# Reshaping a nanobody against a Bacteroidales conserved domain protein

A tyrosine on one of the target's helices, followed closely by a run of arginines, gave this site its character: an aromatic surface beside a patch of positive charge. The target was a conserved domain protein from Bacteroidales, possibly a single domain of it, and the binder was a 121-residue nanobody. All structures and binding effects here were computed, not measured, and may be mistaken.

Target sequence: MMESDEIKSIQENLKDIQGVLSEIHGFMRDLKKDYSPVDESISLDSSMLAMLLNVSPTTVYRWRARNELPYTILSSGACAYRFDEVYVAVKCGRLRARGFNRIEALRTLSVYRDGIIRGCGFEAKEKDA

Starting nanobody: QVQLVESGGGLVQAGGSLRLSCAASGFTSDDLILHWYRQAPGKEREWVAAINYTGGVAHYADSVKGRFTISRDNAKNTVYLQMNSLKPEDTAVYYCNVEEVPYSGEIRNYWGQGTQVTVSA

This is the structural model for those sequences.
């Protein structure tokens, strides 16, 4: 049975849910602003990832085992990691380890991506041909 | 002691089904990924599927997607590979493999002895 106070409580909960959805939408929009099509095409192996994030191979494995780091497995059994998925995982704070420096990892990832973009000729699409 | 025991292999006609089991025990960590590999005569070992013990996220090789399902029974420490719509090219010895990270070190790999799957035309 719903009384006036229960209706108000439901309405407040719906408002809270709408607020959370708005924050998620804003986060996704900010990710789109930073998005480059080449980020989906950049693939890292486990050793390169460990080097770029400045973590041990054991840390990368543990992140995989705990489903904290997205990855794919090649027919050889080797792991591959899409740059865009790695970047999001680091940026959202999902990856944690002793001594892991999230801010420095994001900087290193950005430098790496920019170097690949310049080397492959991918530039901002809205300027200079 | 770490032990991996595969079972469930056998002979089946094309289009049939088998369920492989890997009973895994003796690990000191829950940070485990269990893999199934297969090796046909004269070919290199090929990765087939994997499942994380935490959260149960599954991965599949393209050659088996939609036909094979990997799953884990937490209560029995057993991982299953349900193989449907089997083809003669699925004929191989199937191995379970567990990657484990002990607290103090390097990733360790453990292999079972393998179970034969034969798919007749």
């Amino acid at each position: 049975m719903m009384e006036s106070d229960e209706i108000k409580s439901i309405q407040e909960n719906l408002k809270d849910i709408q607020g959370v959805l708005s924050e998620i939408h804003g986060f996704m929009r900010d990710l789109k602003k930073d998005y480059s099509p080449v980020d989906e095409s950049i693939s890292l192996d486990s050793s390169m990832l460990a080097m770029l994030l400045n973590v041990s191979p054991t840390t990368v494995y543990r992140w995989r085992a705990r489903n904290e780091l997205p990855y794919t497995i090649l027919s050889s059994g080797a792991c591959a990691y899409r740059f865009d998925e790695v970047y999001v995982a680091v940026k959202c704070g999902r990856l944690r380890a002793r001594g892991f420096n999230r801010i420095e990892a994001l900087r290193t990832l950005s430098v790496y991506r920019d170097g690949i973009i310049r080397g492959c000729g991918f530039e901002a699409k809205e300027k200079d041909a | 002691q770490v032990q991996l025991v595969e079972s469930g292999g056998g002979l089946v006609q094309a289009g049939g089904s088998l369920r492989l089991s890997c009973a895994a025990s003796g690990f000191t960590s829950d940070d485990l990924i269990l893999h199934w590999y297969r090796q046909a005569p004269g070919k290199e070992r090929e990765w087939v599927a994997a499942i994380n013990y935490t959260g149960g996220v599954a991965h599949y090789a393209d050659s088996v997607k939609g036909r094979f399902t990997i799953s884990r029974d937490n209560a029995k420490n057993t991982v299953y590979l349900q193989m449907n719509s089997l083809k003669p090219e699925d004929t191989a010895v199937y191995y379970c493999n567990v990657e484990e990270v002990p607290y103090s070190g390097e990733i360790r790999n453990y292999w079972g002895q393998g179970t034969q799957v034969t798919v007749s035309a």

Numbering runs sequentially along each chain and follows no antibody scheme. The tyrosine was the target's Y61, on a helical stretch with T58, R62, R64, A65 and R66. Beyond it lay N67 and Y71 in a loop, then a strand and turn carrying I73, S75 and G77. In the starting model, the nanobody's CDR1 and CDR3 met the helix, CDR2 reached toward N67 and Y71, and framework residues Y37 and W47 covered the far end.

A script chose the substitutions, all in the nanobody. Each variant was built on and compared with the incumbent, the best design up to that point.

## D31Y

With D31Y in CDR1, the modelled interface deteriorated sharply, and the starting design stayed the incumbent. The aspartate had formed salt bridges with the target's R62 and R66, whereas the variant could not be placed reliably on the target. Exchanging a small anion for a bulky neutral ring probably removed the charge pairing that held this edge.

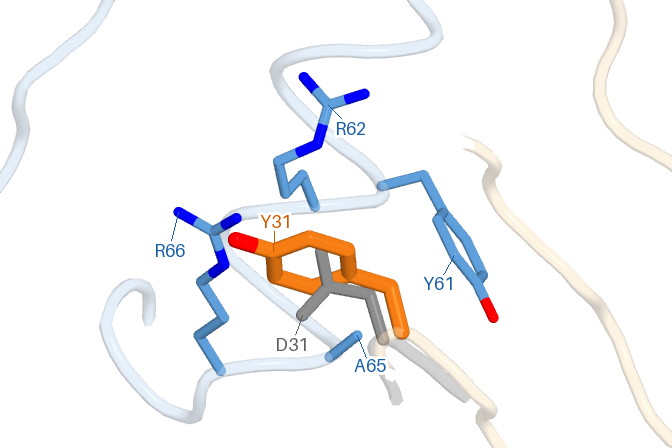
D31Y laid onto the earlier pose near target R62 and R66, with the old side chain gray, the new one orange and target residues blue. The close-ups each come from a single predicted structure, whose polar contacts are dashed; the description keeps to bonds found in a majority of the models.

## N52T and G105D

N52T in CDR2 and G105D in CDR3 improved the modelled interface, and both entered the incumbent. N52 had hydrogen bonded to the target's N67, Y71 and the backbone of R64. Threonine kept only the N67 bond but nestled against A65 and N67, while the nanobody's T54 lost touch with R66.

G105 had offered just a backbone hydrogen bond to the target's T58. Aspartate lay against T58, hydrogen bonded to it and formed a salt bridge with R62. Either substitution could have supplied the gain.

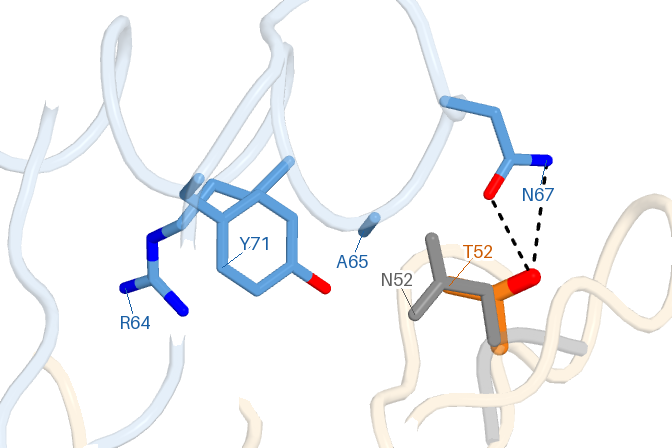
N52T beside target R64, A65, N67 and Y71.

## T52D and D105G

The modelled interface deteriorated severely under T52D and D105G, which were discarded. No dependable pose emerged. Glycine gave up the side chain that had reached the target's T58 and R62, but the starting design had managed with it. Suspicion therefore leaned toward D52, which may have put a charge where threonine had fitted closely against the target's A65.

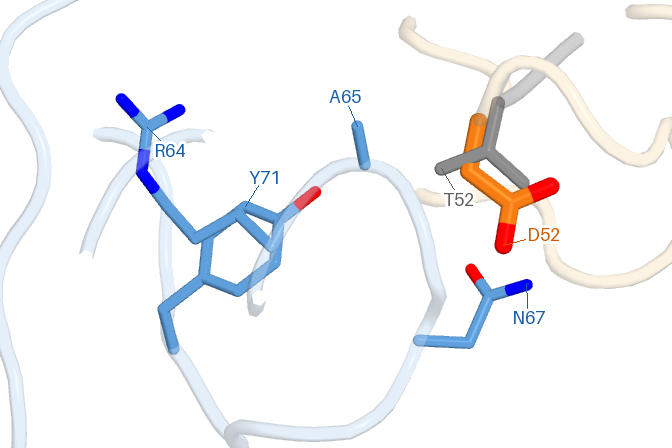
T52D laid onto the earlier pose, with target R64, A65, N67 and Y71.

## T52I and V57I

T52I and V57I, both in CDR2, brought a steep deterioration of the modelled interface and were dropped. Both original residues had rested against the target's N67, and the variant's placement was uncertain. Isoleucine lacks the hydroxyl with which threonine can hydrogen bond, and enlarging both side chains may also have crowded N67.

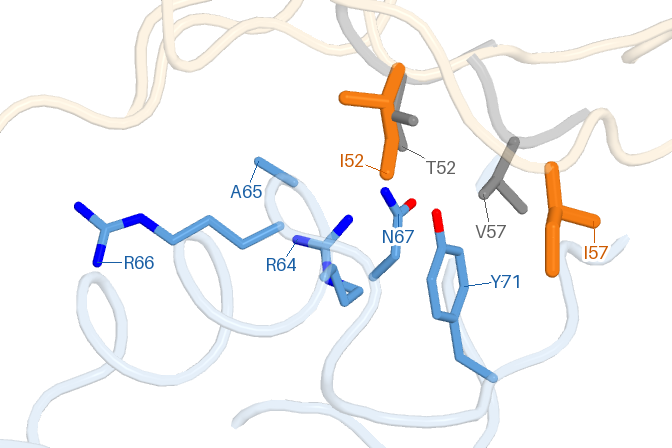
T52I and V57I laid onto the earlier pose around target A65, N67 and Y71.

## L32Y and I33L

After L32Y and I33L in CDR1, the modelled interface deteriorated badly, so the incumbent stood. L32 had only grazed the target's Y61 and A65, but I33 had sat against Y61, R64 and A65, with a backbone hydrogen bond to Y61. The variant had no trustworthy pose. Leucine branches farther from the backbone than isoleucine and may have fitted that surface poorly, though the tyrosine could have contributed.

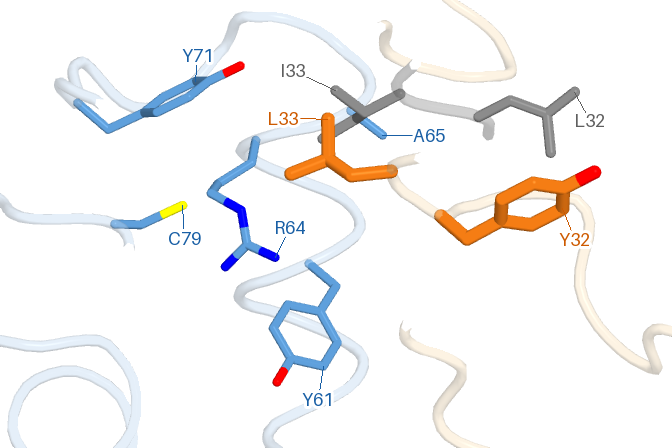
I33L and L32Y near target Y61, R64 and A65.

## V101L and D105N

The modelled interface improved with the CDR3 pair V101L and D105N, and this variant became the incumbent. V101 had lain against the target's T58 and Y61, and the longer leucine extended that contact to R62. N105 stayed against T58 but lost its hydrogen bond there, and a hydrogen bond to R62 replaced the salt bridge. Fuller nonpolar coverage of the helix was a plausible cause, although the substitutions were not tested separately.

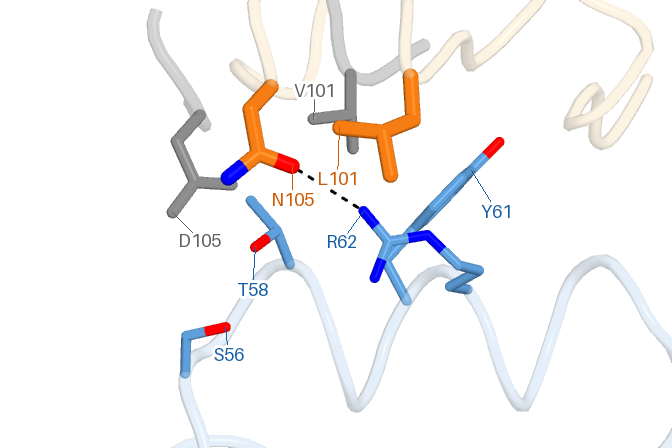
V101L and D105N beside target T58, Y61 and R62.

## D31E and I107M

D31E in CDR1 and I107M in CDR3 made the modelled interface deteriorate, and neither was kept. In the incumbent, D31 had a salt bridge with the target's R66 and a backbone hydrogen bond to Y61. Glutamate preserved these and also paired with R62. Methionine, however, held only Y61 where isoleucine had touched both T58 and Y61, and the nanobody's N105 came away from T58 too. The added charge pairing apparently did not offset looser contact around T58.

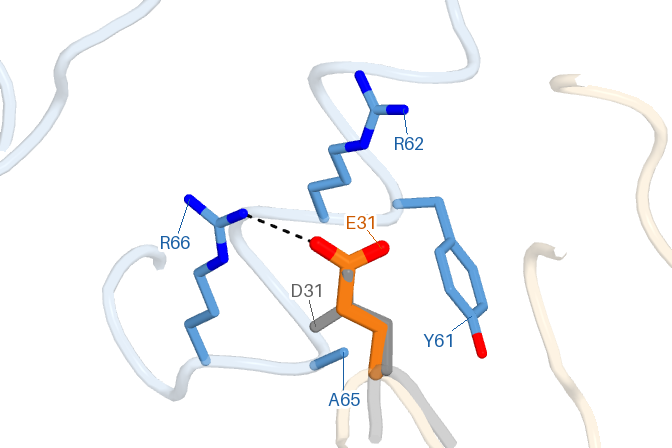
D31E with target Y61, R62, A65 and R66.

## A50M and T54A

Combining A50M and T54A in CDR2 caused the modelled interface to deteriorate, leaving the incumbent in place. A50 had scarcely reached the target's I73, while methionine settled against both Y71 and I73. The nanobody's H59 lost its contacts with those same residues, suggesting that methionine had displaced it, and L101 lost R62. Alanine at 54 retained the backbone hydrogen bond to the target's N67, so its share of the loss was unclear.

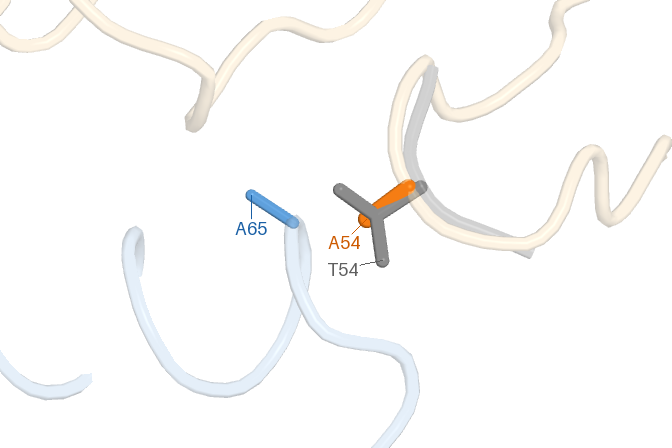
T54A near target A65.

## T54I

T54I alone improved the modelled interface and was carried into the incumbent. Both threonine and isoleucine hydrogen bonded to the target's N67 through their backbone, so the contacts did not explain the gain. A larger nonpolar side chain may have suited the neighbourhood of the target's A65 and R66, but that was conjecture.

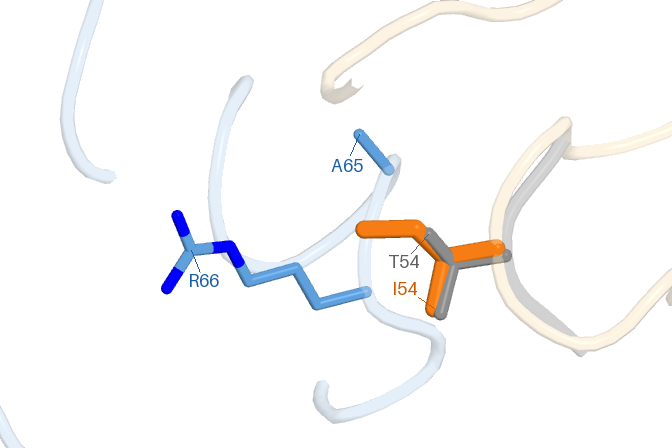
T54I beside target A65 and R66.

## L32G

The modelled interface deteriorated with L32G, and leucine was retained. It had only brushed the target's Y61 and A65, and glycine brushed Y61 alone. Elsewhere in the nanobody, H59 gained a hydrogen bond to Y71, but I33 lost its backbone bond to Y61 and N105 slipped off T58. The side chain at 32 probably mattered more for holding CDR1 in shape than for touching the target.

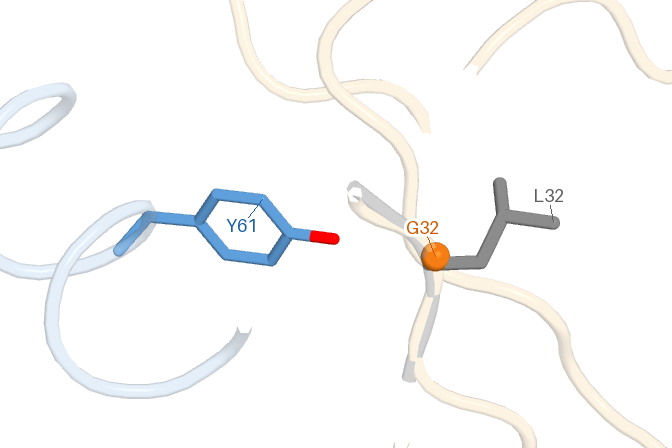
L32G near target Y61.

## H35I and I54H

H35I in CDR1 together with I54H in CDR2 produced a large deterioration of the modelled interface, and the pair was rejected. H35 had made marginal contact with the target's I73, and I54 had supplied the backbone bond to N67. With no reliable pose for the variant, the cause stayed open. A polar ring may have been awkward at 54, or losing H35 may have disturbed the nanobody's binding face.

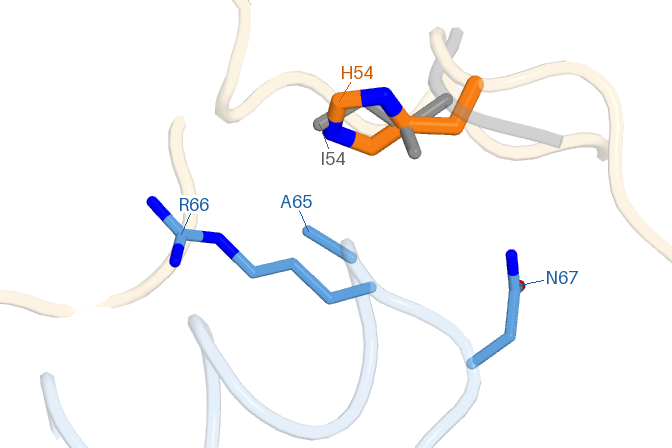
I54H laid onto the earlier pose near target A65, R66 and N67.

## L32R and I33W

Under L32R and I33W, the modelled interface deteriorated drastically, and the incumbent held. The variant could not be docked with confidence. Tryptophan was probably too large for the space I33 had filled against the target's Y61, R64 and A65. Arginine at 32 also brought positive charge toward an arginine-rich helix, so either could have been responsible.

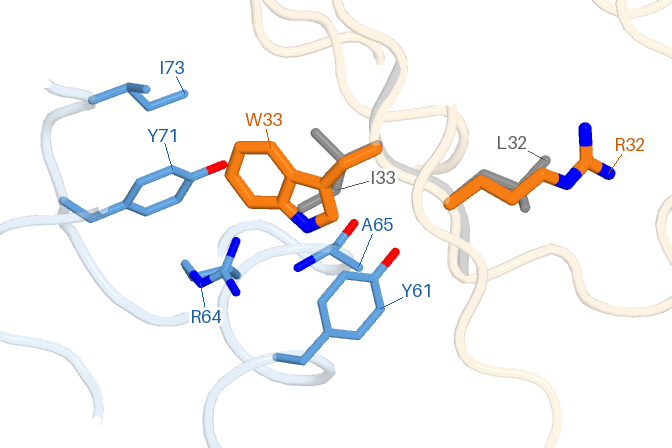
I33W and L32R laid onto the earlier pose by target Y61, R64 and A65.

## Y103D and N105D

Y103D and N105D in CDR3 left the modelled interface essentially unchanged and were not adopted. Neither residue at 103 made lasting contact with the target. N105 had rested on the target's T58 and hydrogen bonded to R62, whereas this aspartate merely skimmed T58. Extra negative charge near a positive surface thus brought no evident benefit.

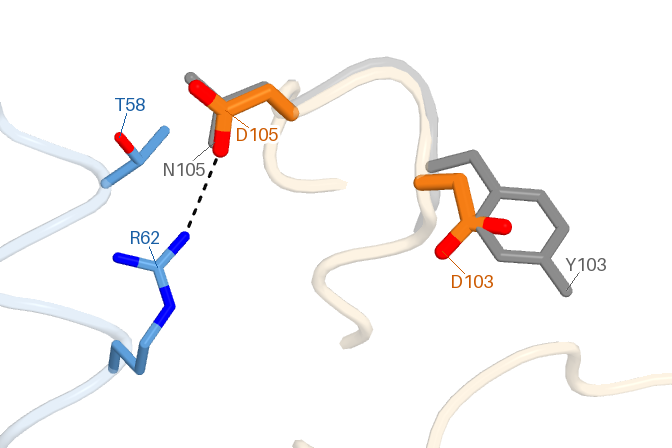
N105D and Y103D with target T58 and R62.

## L34M and N105D

The modelled interface also held about level with L34M in CDR1 and N105D, so the incumbent remained. Position 34 had no persistent target contact before or after. This time D105 lay against the target's T58, hydrogen bonded to it and formed the salt bridge with R62. Aspartate and asparagine therefore looked roughly interchangeable, which indirectly pointed to L101 as the source of the earlier CDR3 gain.

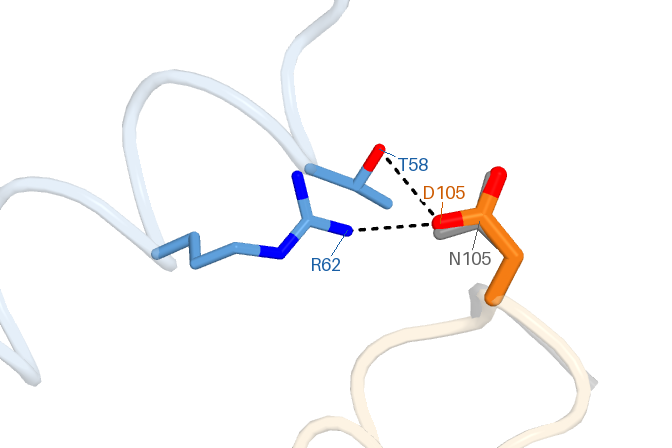
N105D beside target T58 and R62.

## T52Q and I54T

With T52Q and I54T in CDR2, the modelled interface deteriorated greatly, and both were set aside. No credible pose was found. Restoring T54 meant that this variant differed from the previous incumbent only by Q52, so glutamine was implicated in the loss of the pose. It can hydrogen bond, but was probably too long for threonine's place against the target's A65 and N67.

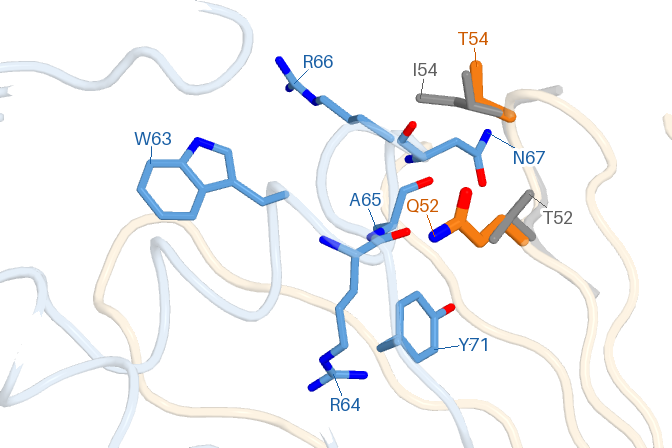
T52Q and I54T laid onto the earlier pose near target R64, A65, N67 and Y71.

## L32Y and I54V

L32Y and I54V led the modelled interface to deteriorate and were not carried forward. Tyrosine, like leucine, only glanced off the target's Y61 and A65. Valine kept the backbone bond to N67 and added contact with R66. The nanobody's H59 gained a hydrogen bond to Y71, but E99 lost its salt bridge with R64, a possible reason for the decline. Because a pose survived with Y32, I33L became the likelier cause of the earlier CDR1 collapse.

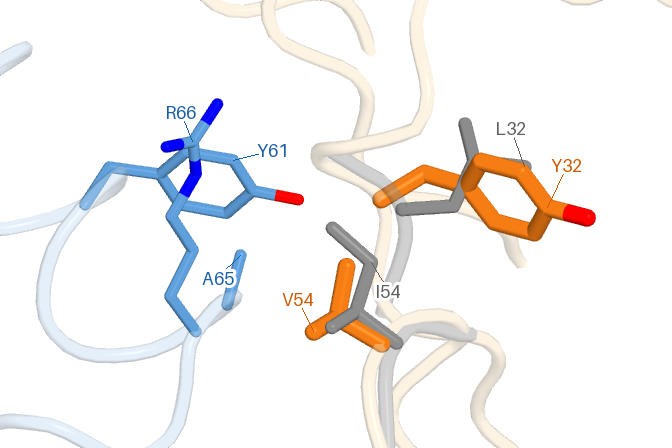
I54V and L32Y with target Y61, A65 and R66.

## T52P and I107L

T52P and I107L made the modelled interface deteriorate steeply, and the incumbent was kept. Proline lost threonine's hydrogen bond to the target's N67 and made only faint contact with R64, A65, N67 and Y71. Leucine at 107 kept Y61 but not T58. The nanobody also lost the I54 backbone bond to N67, the E99 salt bridge with R64 and the L101 contact with R62. Proline's rigid ring may have distorted CDR2, though the damage could not be assigned to it alone.

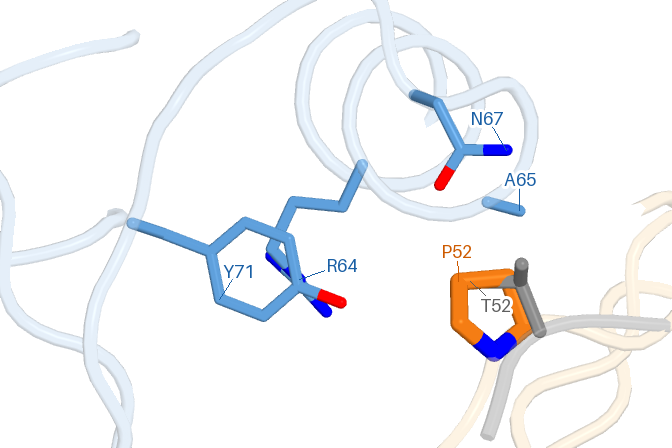
T52P among target R64, A65, N67 and Y71.

## The resulting design

The best design overall was the incumbent established by T54I, carrying N52T, T54I, V101L and G105N relative to the start. Its modelled interface was greatly improved over the original and was predicted with confidence.

Final nanobody: QVQLVESGGGLVQAGGSLRLSCAASGFTSDDLILHWYRQAPGKEREWVAAITYIGGVAHYADSVKGRFTISRDNAKNTVYLQMNSLKPEDTAVYYCNVEELPYSNEIRNYWGQGTQVTVSA

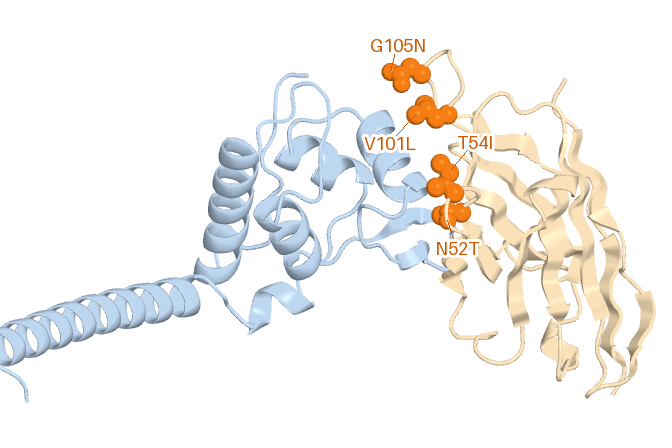
The whole final complex, with the target pale blue, the binder pale orange and side chains that differ from the start as orange spheres.

## What the predictions favored

The predictions favored medium-sized aliphatic side chains around the target's Y61, supplied by the binder's I33, L101 and I107, with the last two also covering T58. Acidic residues at 31 and 99 paired with the target's R66 and R64, while either asparagine or aspartate served at 105 beside R62. Additional salt bridges did not by themselves signal a better design.

At the target's N67, the models preferred a compact hydrogen-bonding threonine at binder position 52, flanked by I54 and V57. The binder's H59 covered Y71 and I73, W47 met I73 and S75, and Y37 met G77. These last three binder positions, like E99, were never varied, so their preferences remained untested.

The clearest things to avoid were tyrosine at 31, glycine at 32 and glutamine at 52. Variants with aspartate, isoleucine or proline at 52, or with replacements for I33 or I107, also fared poorly in the predictions, though always alongside a second substitution.